The target is 2-amino-4-hydroxy-6-hydroxymethyldihydropteridine pyrophosphokinase from Blochmannia, and the chain shown may be one domain of it.

Target sequence: MERVWVSIGSNLLNPKQQADRAIWSLSKLPMTRLIDFSSYYRSLPLGDKNQPDFLNAIIILDTNLSPKGLLSHMQYIERKQGRARRSRDSLIWQPRTLDLDILLFGKYFTYSTELTIPHHGLLNREFVLYPLMALDNNFIFPNGSVITDIVKTVPKNDLDFWQE

Starting binder, the first working design: DWERELERFRRALERAAEADDIDEAFDAFYEGYNSAPDPIALLRDLPFDEKEGVLRRLGFEAFGLAILR

This is the structural model for those sequences.
Amino acid sequence: MERVWVSIGSNLLNPKQQADRAIWSLSKLPMTRLIDFSSYYRSLPLGDKNQPDFLNAIIILDTNLSPKGLLSHMQYIERKQGRARRSRDSLIWQPRTLDLDILLFGKYFTYSTELTIPHHGLLNREFVLYPLMALDNNFIFPNGSVITDIVKTVPKNDLDFWQE
Amino acid sequence: DWERELERFRRALERAAEADDIDEAFDAFYEGYNSAPDPIALLRDLPFDEKEGVLRRLGFEAFGLAILR
Repeated sequence: MERVWVSIGSNLLNPKQQADRAIWSLSKLPMTRLIDFSSYYRSLPLGDKNQPDFLNAIIILDTNLSPKGLLSHMQYIERKQGRARRSRDSLIWQPRTLDLDILLFGKYFTYSTELTIPHHGLLNREFVLYPLMALDNNFIFPNGSVITDIVKTVPKNDLDFWQE
Repeated sequence: DWERELERFRRALERAAEADDIDEAFDAFYEGYNSAPDPIALLRDLPFDEKEGVLRRLGFEAFGLAILR
């Protein structure tokens, strides 16, 4: 099995419920085991300020799925949770109720239009770094950097725990 | 009643294989997978030729399929 770190993001229609469902679905993936998950965090939206705040969390899995196989199942989870919310109209550009991203997949490196591992946001997003540090305050990134040093280089941007 | 569970799961995979839409295929797969008491063991006990095509469509690649042989 390979260890995988997955980020969860949601800013629509009861983000806590969306994240709870996503964790359950991830725990039920074939040939996959849920190892741990972080507390839920509230982060400010990037760009458009007229969006609700985001819920963010980090999930740790062990899996025997390939990176592309895992991505396919995760994309299904995203679409299924979006379908449950979707109006009768078929929208090409529906709102994101759930974002799931592979941050790291074992020691794998890959660059493609479909999948980039390590994730490009791994080292520069407070809503990734702080939950990850809470899960493992001794975490070492693939480039050898230590998480406690990396978090000092990134503004916290009023990141806080999800207020449920 | 292993034989009953195996037949139920076989029918779920058949529905997944017959689905025109990938999301319908995933729906059928997970309906069977999540209702099964031991879905990995059931997958191993199915003949490989009955599961290979649908599992490839659903993102089980060479290594994942080899485990289920």

The structures described here, and every effect on binding, are inferred by computation; none was observed in an experiment.

The first mutant carried one substitution, F63→L, in the binder's helix 5. In the working design, F63 lay against the target's N64, a polar residue at the edge of the interface. Exchanging the aromatic ring for a smaller nonpolar side chain was computed to be neutral, so F63 stayed. L63 made only slight contact with N64. One likely reason for the small effect is that neither side chain can form a hydrogen bond with the polar N64, so little was at stake in swapping one for the other.

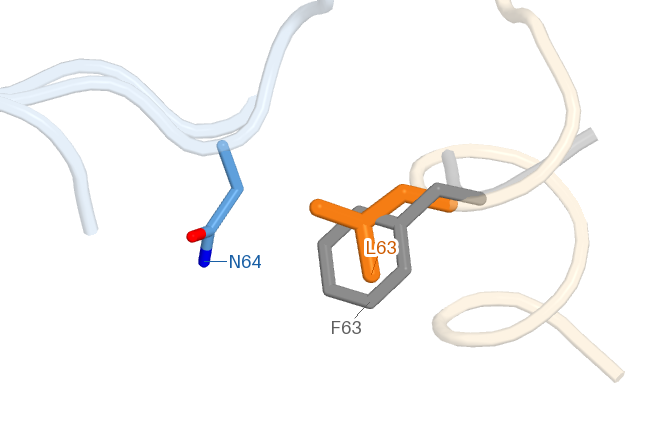
Close-up of F63→L, with the old side chain in gray, the new one in orange and the target's N64 in blue. The close-ups each come from a single predicted structure, whose polar contacts are dashed; some don't hold up in repeat predictions, and the text doesn't count them.

The next mutant tested I40→M in helix 3 of the binder. I40 sat at the margin of the interface, with no more than a light touch on the target's M31. The substitution is predicted to stabilize the complex, and M40 was carried forward into the working design. The new side chain lay against both P30 and M31 of the target. Methionine is longer than isoleucine and also nonpolar, which probably let it cover more of this nonpolar patch.

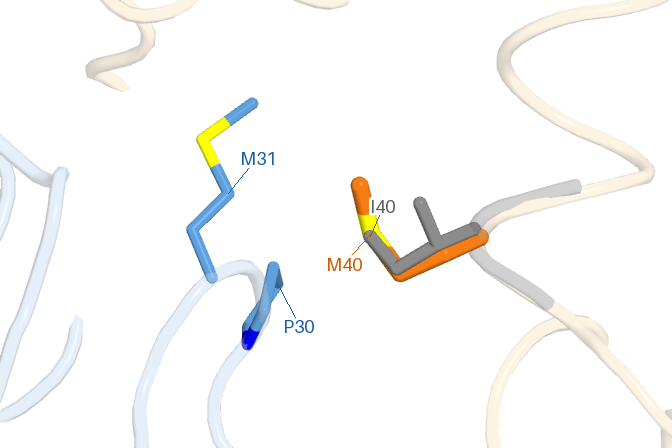
Close-up of I40→M, with the target's P30 and M31.

Two substitutions were then made together: E61→D, in a loop of the binder, and F63→H, in helix 5. E61 contacted the target's S66 and formed a hydrogen bond with it, while F63 still rested on the target's N64. The double mutant showed a predicted gain, and both changes entered the working design. D61 kept its contact with S66 but not the hydrogen bond, whereas H63 formed a hydrogen bond with N64. That new polar pairing may have helped, since histidine can do what phenylalanine cannot, but the two changes were not tested apart and neither can be given the credit.

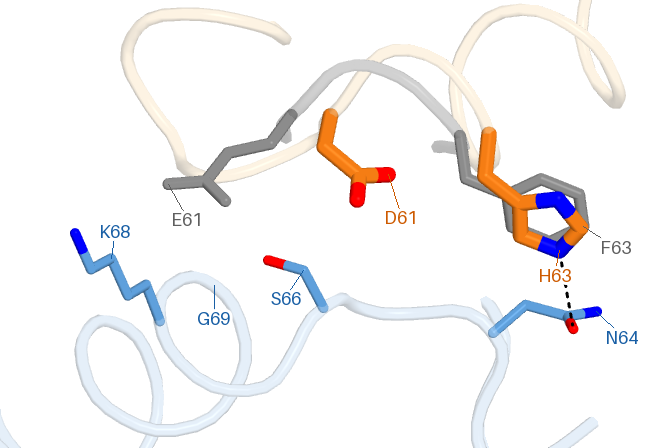
Close-up of E61→D and F63→H, with the target's N64, S66, K68 and G69.

At position 64 in helix 5, the binder had a glycine that only grazed the target's M31 and N64. The mutant G64→V put a branched, nonpolar side chain there. It is predicted to weaken binding, so G64 was retained. V64 did make fuller contact with the target's M31 and L65, both nonpolar. The contacts therefore do not explain the loss; they show only that added nonpolar contact is not always a predicted benefit.

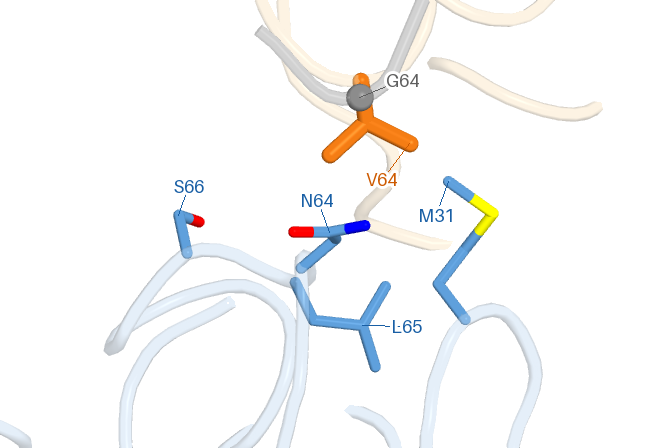
Close-up of G64→V, with the target's M31, N64, L65 and S66.

Another glycine, G59 in the loop before helix 5, came close to the target's S66 and G69 without substantial contact. The mutant G59→T gave this position a side chain with both a hydroxyl and a methyl group. No clear change in binding was predicted, and the working design kept G59. T59 reached the target's S72 and rested against it, but no hydrogen bond appeared between them. The contact may simply have been too modest to matter.

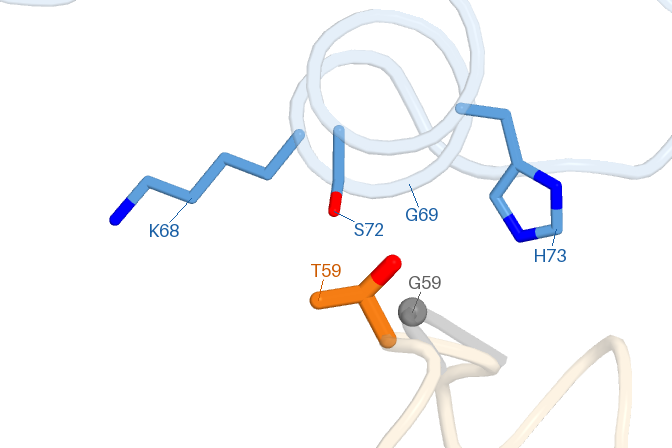
Close-up of G59→T, with the target's K68, G69, S72 and H73.

Y30, in helix 2 of the binder, lay against the target's P30, H73 and Y76, and it also formed a hydrogen bond with H73. The substitution Y30→F keeps the aromatic ring and removes only the hydroxyl. It is predicted to destabilize the complex by a large margin, and Y30 remained. The model did not settle on a reliable placement for this mutant, so its new contacts cannot be read. Because the hydroxyl is all that was removed, losing the hydrogen bond to H73 is the likeliest cause.

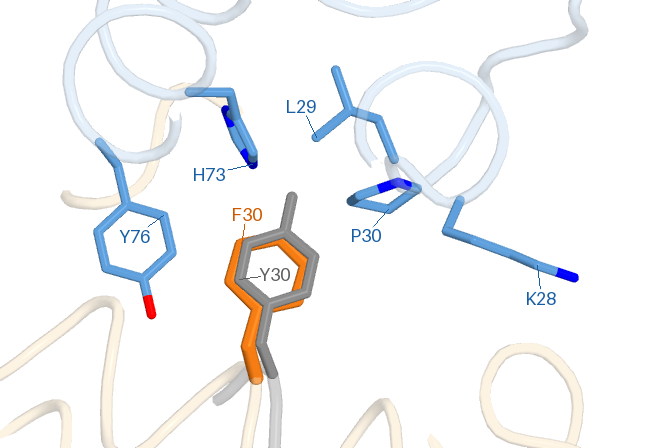
Close-up of Y30→F, with the target's K28, L29, P30, H73 and Y76.

The next mutant returned to position 40 in helix 3, where M40 covered the target's P30 and M31. M40→L substituted another nonpolar side chain, shorter in reach. The computed effect was neutral, and M40 stayed in the working design. L40 kept only a faint contact with M31 and none of note with P30. Since both side chains are nonpolar, the position probably tolerates either, even when the contact shrinks.

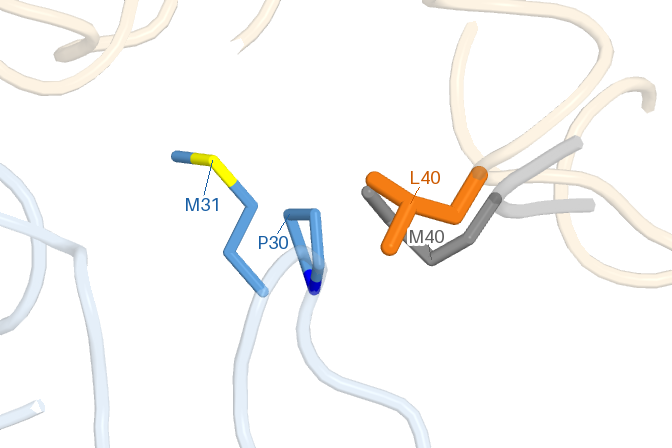
Close-up of M40→L, with the target's P30 and M31.

In helix 2, I22 sat at the rim of the interface, where it brushed the target's R79. I22→A cut this nonpolar side chain down to a methyl group. The change is computed to be unfavorable, and I22 was kept. A22 had no steady contact with the target. Elsewhere, the binder's D27 gained a salt bridge with the target's K80, which evidently did not make up the difference. Lost side-chain bulk may be responsible, though the original contact was so slight that it explains little by itself.

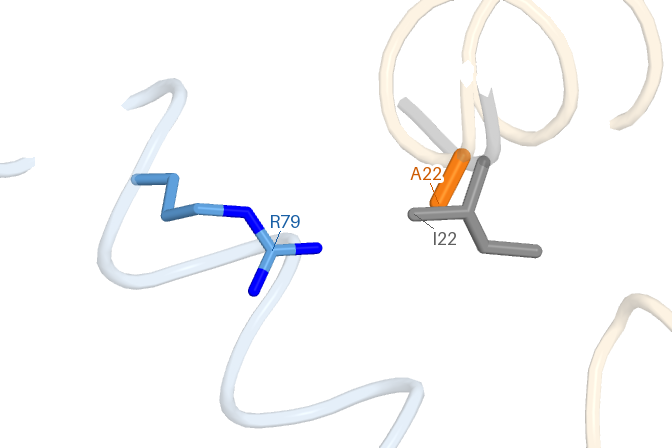
Close-up of I22→A, with the target's R79.

A double mutant combined F26→H in helix 2 with M40→R in helix 3. F26 filled space against the target's S72, H73 and Y76; M40 lay on P30 and M31. Together, the substitutions brought a large predicted loss, and neither was adopted. H26 formed a hydrogen bond with S72 and still touched H73 and Y76, while R40 formed hydrogen bonds to the backbone of the target's S27 and T32. D27 again gained a salt bridge with K80. The new polar contacts probably did not repay the nonpolar contact given up, but the pair does not show which change did the harm.

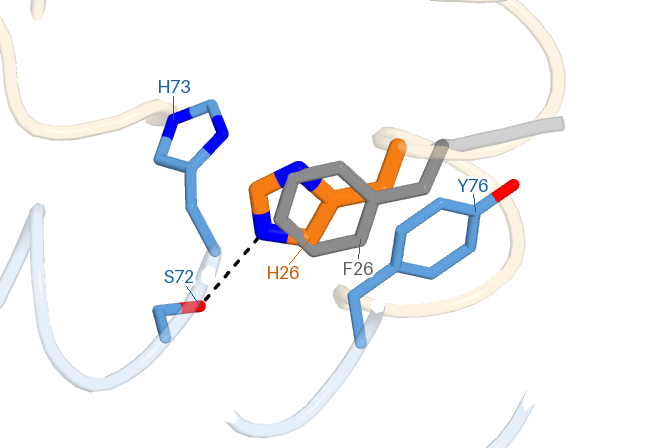
Close-up of F26→H, from the mutant that also carried M40→R, with the target's S72, H73 and Y76.

L58, in helix 4, met the target through its backbone, which formed a hydrogen bond with H73. L58→F changed the side chain to an aromatic ring. The mutant was predicted to bind about as well as the working design, which kept L58. F58 preserved the backbone hydrogen bond and added side-chain contact with H73. Other parts of the interface moved both ways: D27 gained a salt bridge with K80, and the backbones of G59 and D61 formed hydrogen bonds with those of the target's S66 and N64, while M40 lost its contact with P30 and I67 lost M31 and N64. These gains and losses may have offset one another.

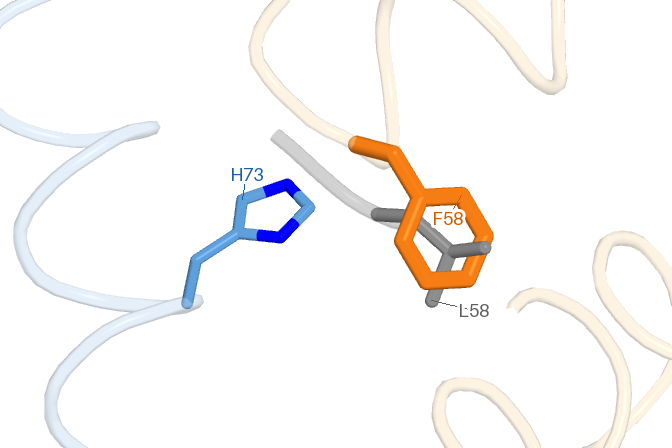
Close-up of L58→F, with the target's H73.

D61, in the binder's loop, rested against the target's S66. D61→N kept nearly the same size and shape but replaced a negatively charged group with a neutral amide. This substitution is predicted to weaken binding, and D61 was retained. N61 actually gained contacts: it touched N64, L65 and S66, and both its backbone and its side chain formed hydrogen bonds to the backbone of N64. D27 gained a salt bridge with K80 and G59 a backbone hydrogen bond with S66, while M40 lost P30 and I67 lost N64. The local contacts do not account for the result; the lost negative charge is a possible cause.

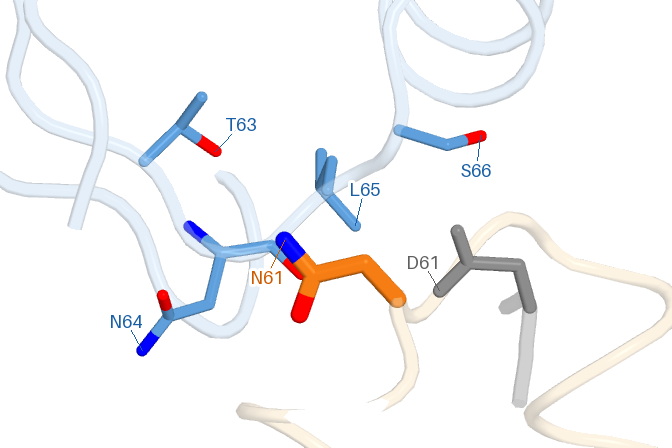
Close-up of D61→N, with the target's T63, N64, L65 and S66.

Position 59 was tried again with G59→S. As before, G59 in the working design only skimmed the target's S66 and G69. The smaller hydroxyl-bearing side chain is predicted to strengthen binding, and S59 joined the working design. S59 formed a hydrogen bond with the target's S72. That bond is a reasonable explanation for the gain, since T59 had touched the same residue without forming one and had brought no predicted benefit.

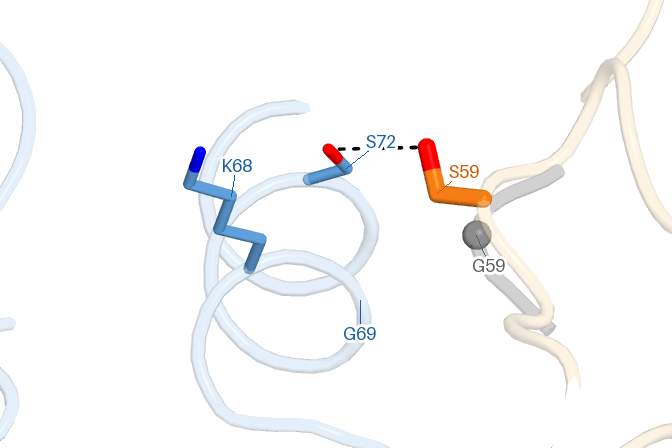
Close-up of G59→S, with the target's K68, G69 and S72.

The following mutant joined D61→T in the loop to I67→L in helix 5. D61 was in contact with the target's S66, and I67 lay against M31 and N64. The combination is predicted to destabilize the complex strongly, so both original residues stayed. T61 contacted S66 and formed a hydrogen bond with it, and L67 kept contact with M31 and N64; farther away, F26 lost its contact with S72. Losing the negative charge at position 61 may have contributed, as it may have with N61, but the two substitutions were not separated.

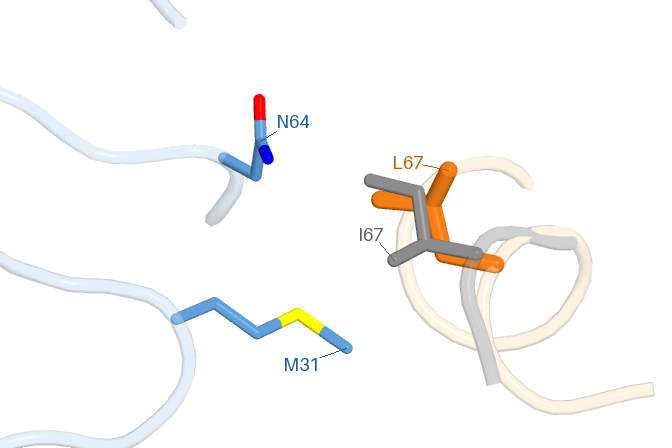
Close-up of I67→L, from the mutant that also carried D61→T, with the target's M31 and N64.

Next came F60→R in the loop, paired with G64→E in helix 5. F60 lay across the target's P30, M31, L65 and H73, while G64 only skirted M31 and N64. This pair is computed to be unfavorable, and the working design was left unchanged. R60 turned to other partners, with a hydrogen bond to Q75 and a salt bridge with E114, and E64 formed a hydrogen bond with S66. The backbone hydrogen bond from L58 moved from H73 to S72, and S59 lost its bond to S72. Giving up the aromatic contact with a largely nonpolar patch probably hurt, though the share due to G64→E is unknown.

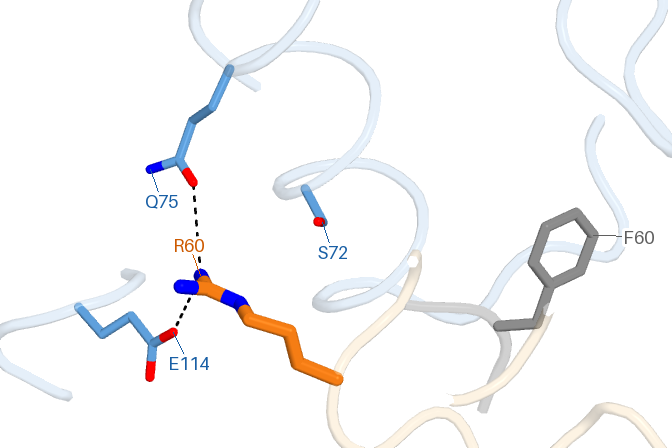
Close-up of F60→R, from the mutant that also carried G64→E, with the old binder laid onto the new pose and the target's S72, Q75 and E114 shown.

Another double mutant carried Y33→R in helix 2 and L43→P in helix 3. Y33 lay against the target's P30, whereas L43 had no steady contact with the target. A large predicted loss followed, and neither substitution was kept. R33 still touched P30, but the binder shifted on the target: M40 lost both P30 and M31, and the backbone of L58 lost its hydrogen bond with H73. Proline commonly disturbs helices, so L43→P may have caused the shift, but Y33→R cannot be ruled out.

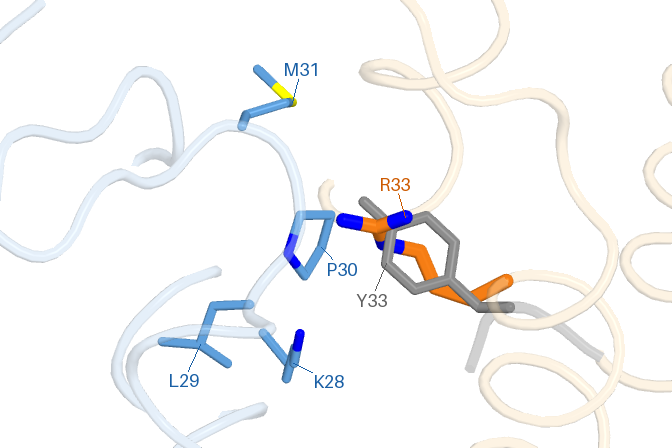
Close-up of Y33→R, from the mutant that also carried L43→P, with the target's K28, L29, P30 and M31.

D27, in helix 2, contacted the target's Y76 and formed a hydrogen bond with it. D27→M replaced this charged side chain with a nonpolar one. The mutant is predicted to bind far more weakly, and D27 was retained. M27 had only marginal contact with Y76. Methionine's side chain could not replace the aspartate's hydrogen bond or its negative charge, and that is the probable source of the loss.

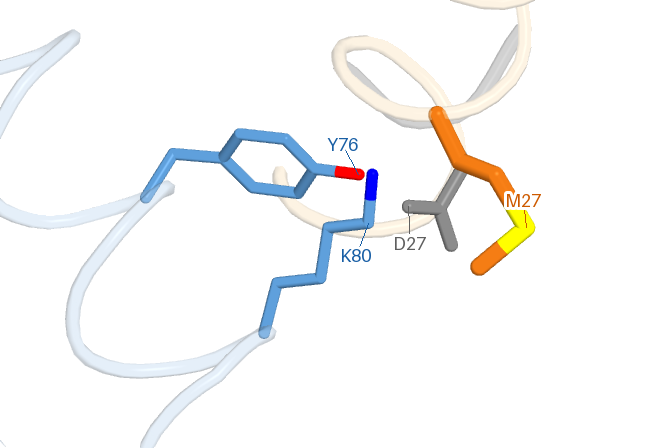
Close-up of D27→M, with the target's Y76 and K80.

F26 was then tested alone with F26→V. In helix 2, its ring lay against the target's S72, H73 and Y76, and valine offered a smaller, nonaromatic side chain. The substitution is predicted to destabilize the complex severely, and F26 stayed. No dependable placement emerged for the mutant, so its contacts cannot be described. Valine is still nonpolar, which suggests that the size or aromaticity of F26 matters here.

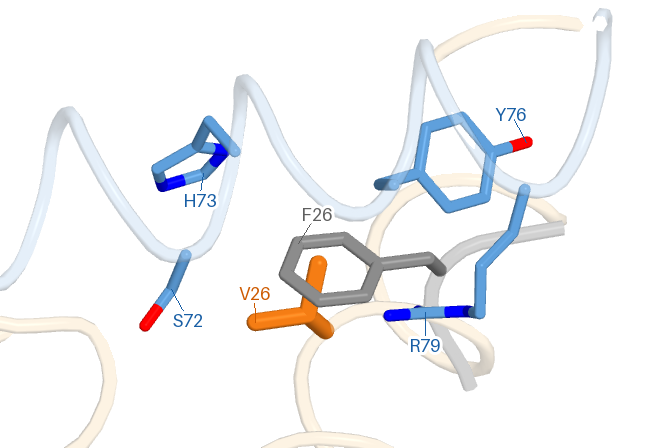
Close-up of F26→V, with the target's S72, H73, Y76 and R79.

The last mutant carried N34→D, near the end of the binder's helix 2. N34 made only glancing contact with the target's K28. Adding a negative charge near this lysine left predicted binding essentially unchanged, and N34 was kept. D34 lightly touched W24 and K28, with no salt bridge seen. The contact was probably too slight for the favorable pairing of charges to count for much.

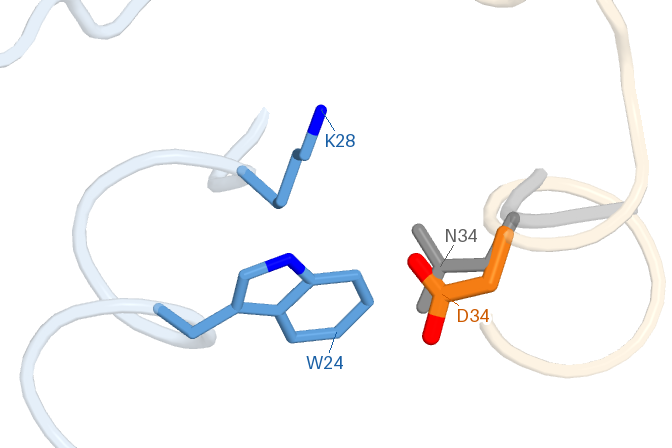
Close-up of N34→D, with the target's W24 and K28.

The best design overall was therefore the one that carried I40→M, G59→S, E61→D and F63→H. Compared with the starting binder, it showed a large predicted gain.

Final binder: DWERELERFRRALERAAEADDIDEAFDAFYEGYNSAPDPMALLRDLPFDEKEGVLRRLSFDAHGLAILR

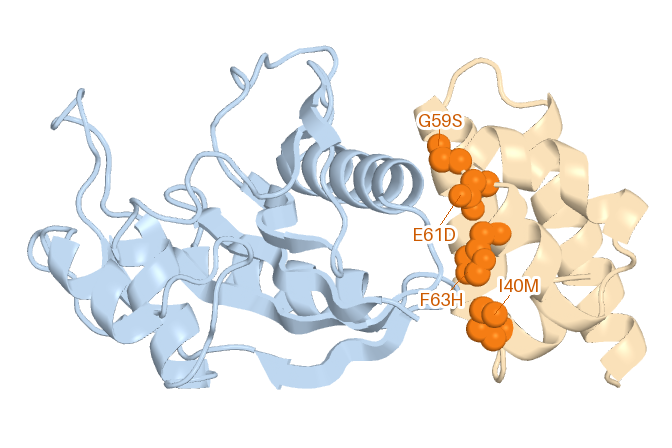
The whole final complex, with the target in pale blue, the binder in pale orange and the side chains that differ from the starting design shown as orange spheres.

For this target, the predictions favor a binder whose helix 2 carries much of the interface. Position 30 calls for tyrosine: its ring meets the target's P30, H73 and Y76, and removing the hydroxyl alone was predicted to be very costly. Position 26 favors a large aromatic side chain against S72, H73 and Y76; valine fared much worse, as did histidine, although histidine was tested only alongside another change. Position 27 favors aspartate, which pairs with Y76, over a nonpolar side chain.

Around the target's P30, M31 and L65, nonpolar side chains suit the surface. Methionine at position 40 was a predicted improvement over isoleucine, and leucine did about as well as methionine. Phenylalanine at position 60 covers the same patch and is best kept, with some doubt because arginine was tried there only in a pair.

Small polar groups suit the neighboring serines and asparagine, but placement matters. Serine at position 59 helped where threonine did not, apparently through a hydrogen bond with S72. At position 61, aspartate is favored over asparagine, and threonine also lost ground in a pair, even though both replacements gained hydrogen bonds. Histidine at position 63 came in with D61 as part of a favorable pair, so its own value is uncertain, and its bond with N64 is not among the contacts of the final interface.

The predictions advise against filling G64 with valine, and glutamate there also belonged to an unfavorable pair. They also advise against trimming I22 to alanine, and they give reason for caution about proline in helix 3. The broader lesson is that a new contact or hydrogen bond is not enough: several mutants gained one and were still predicted to bind less well.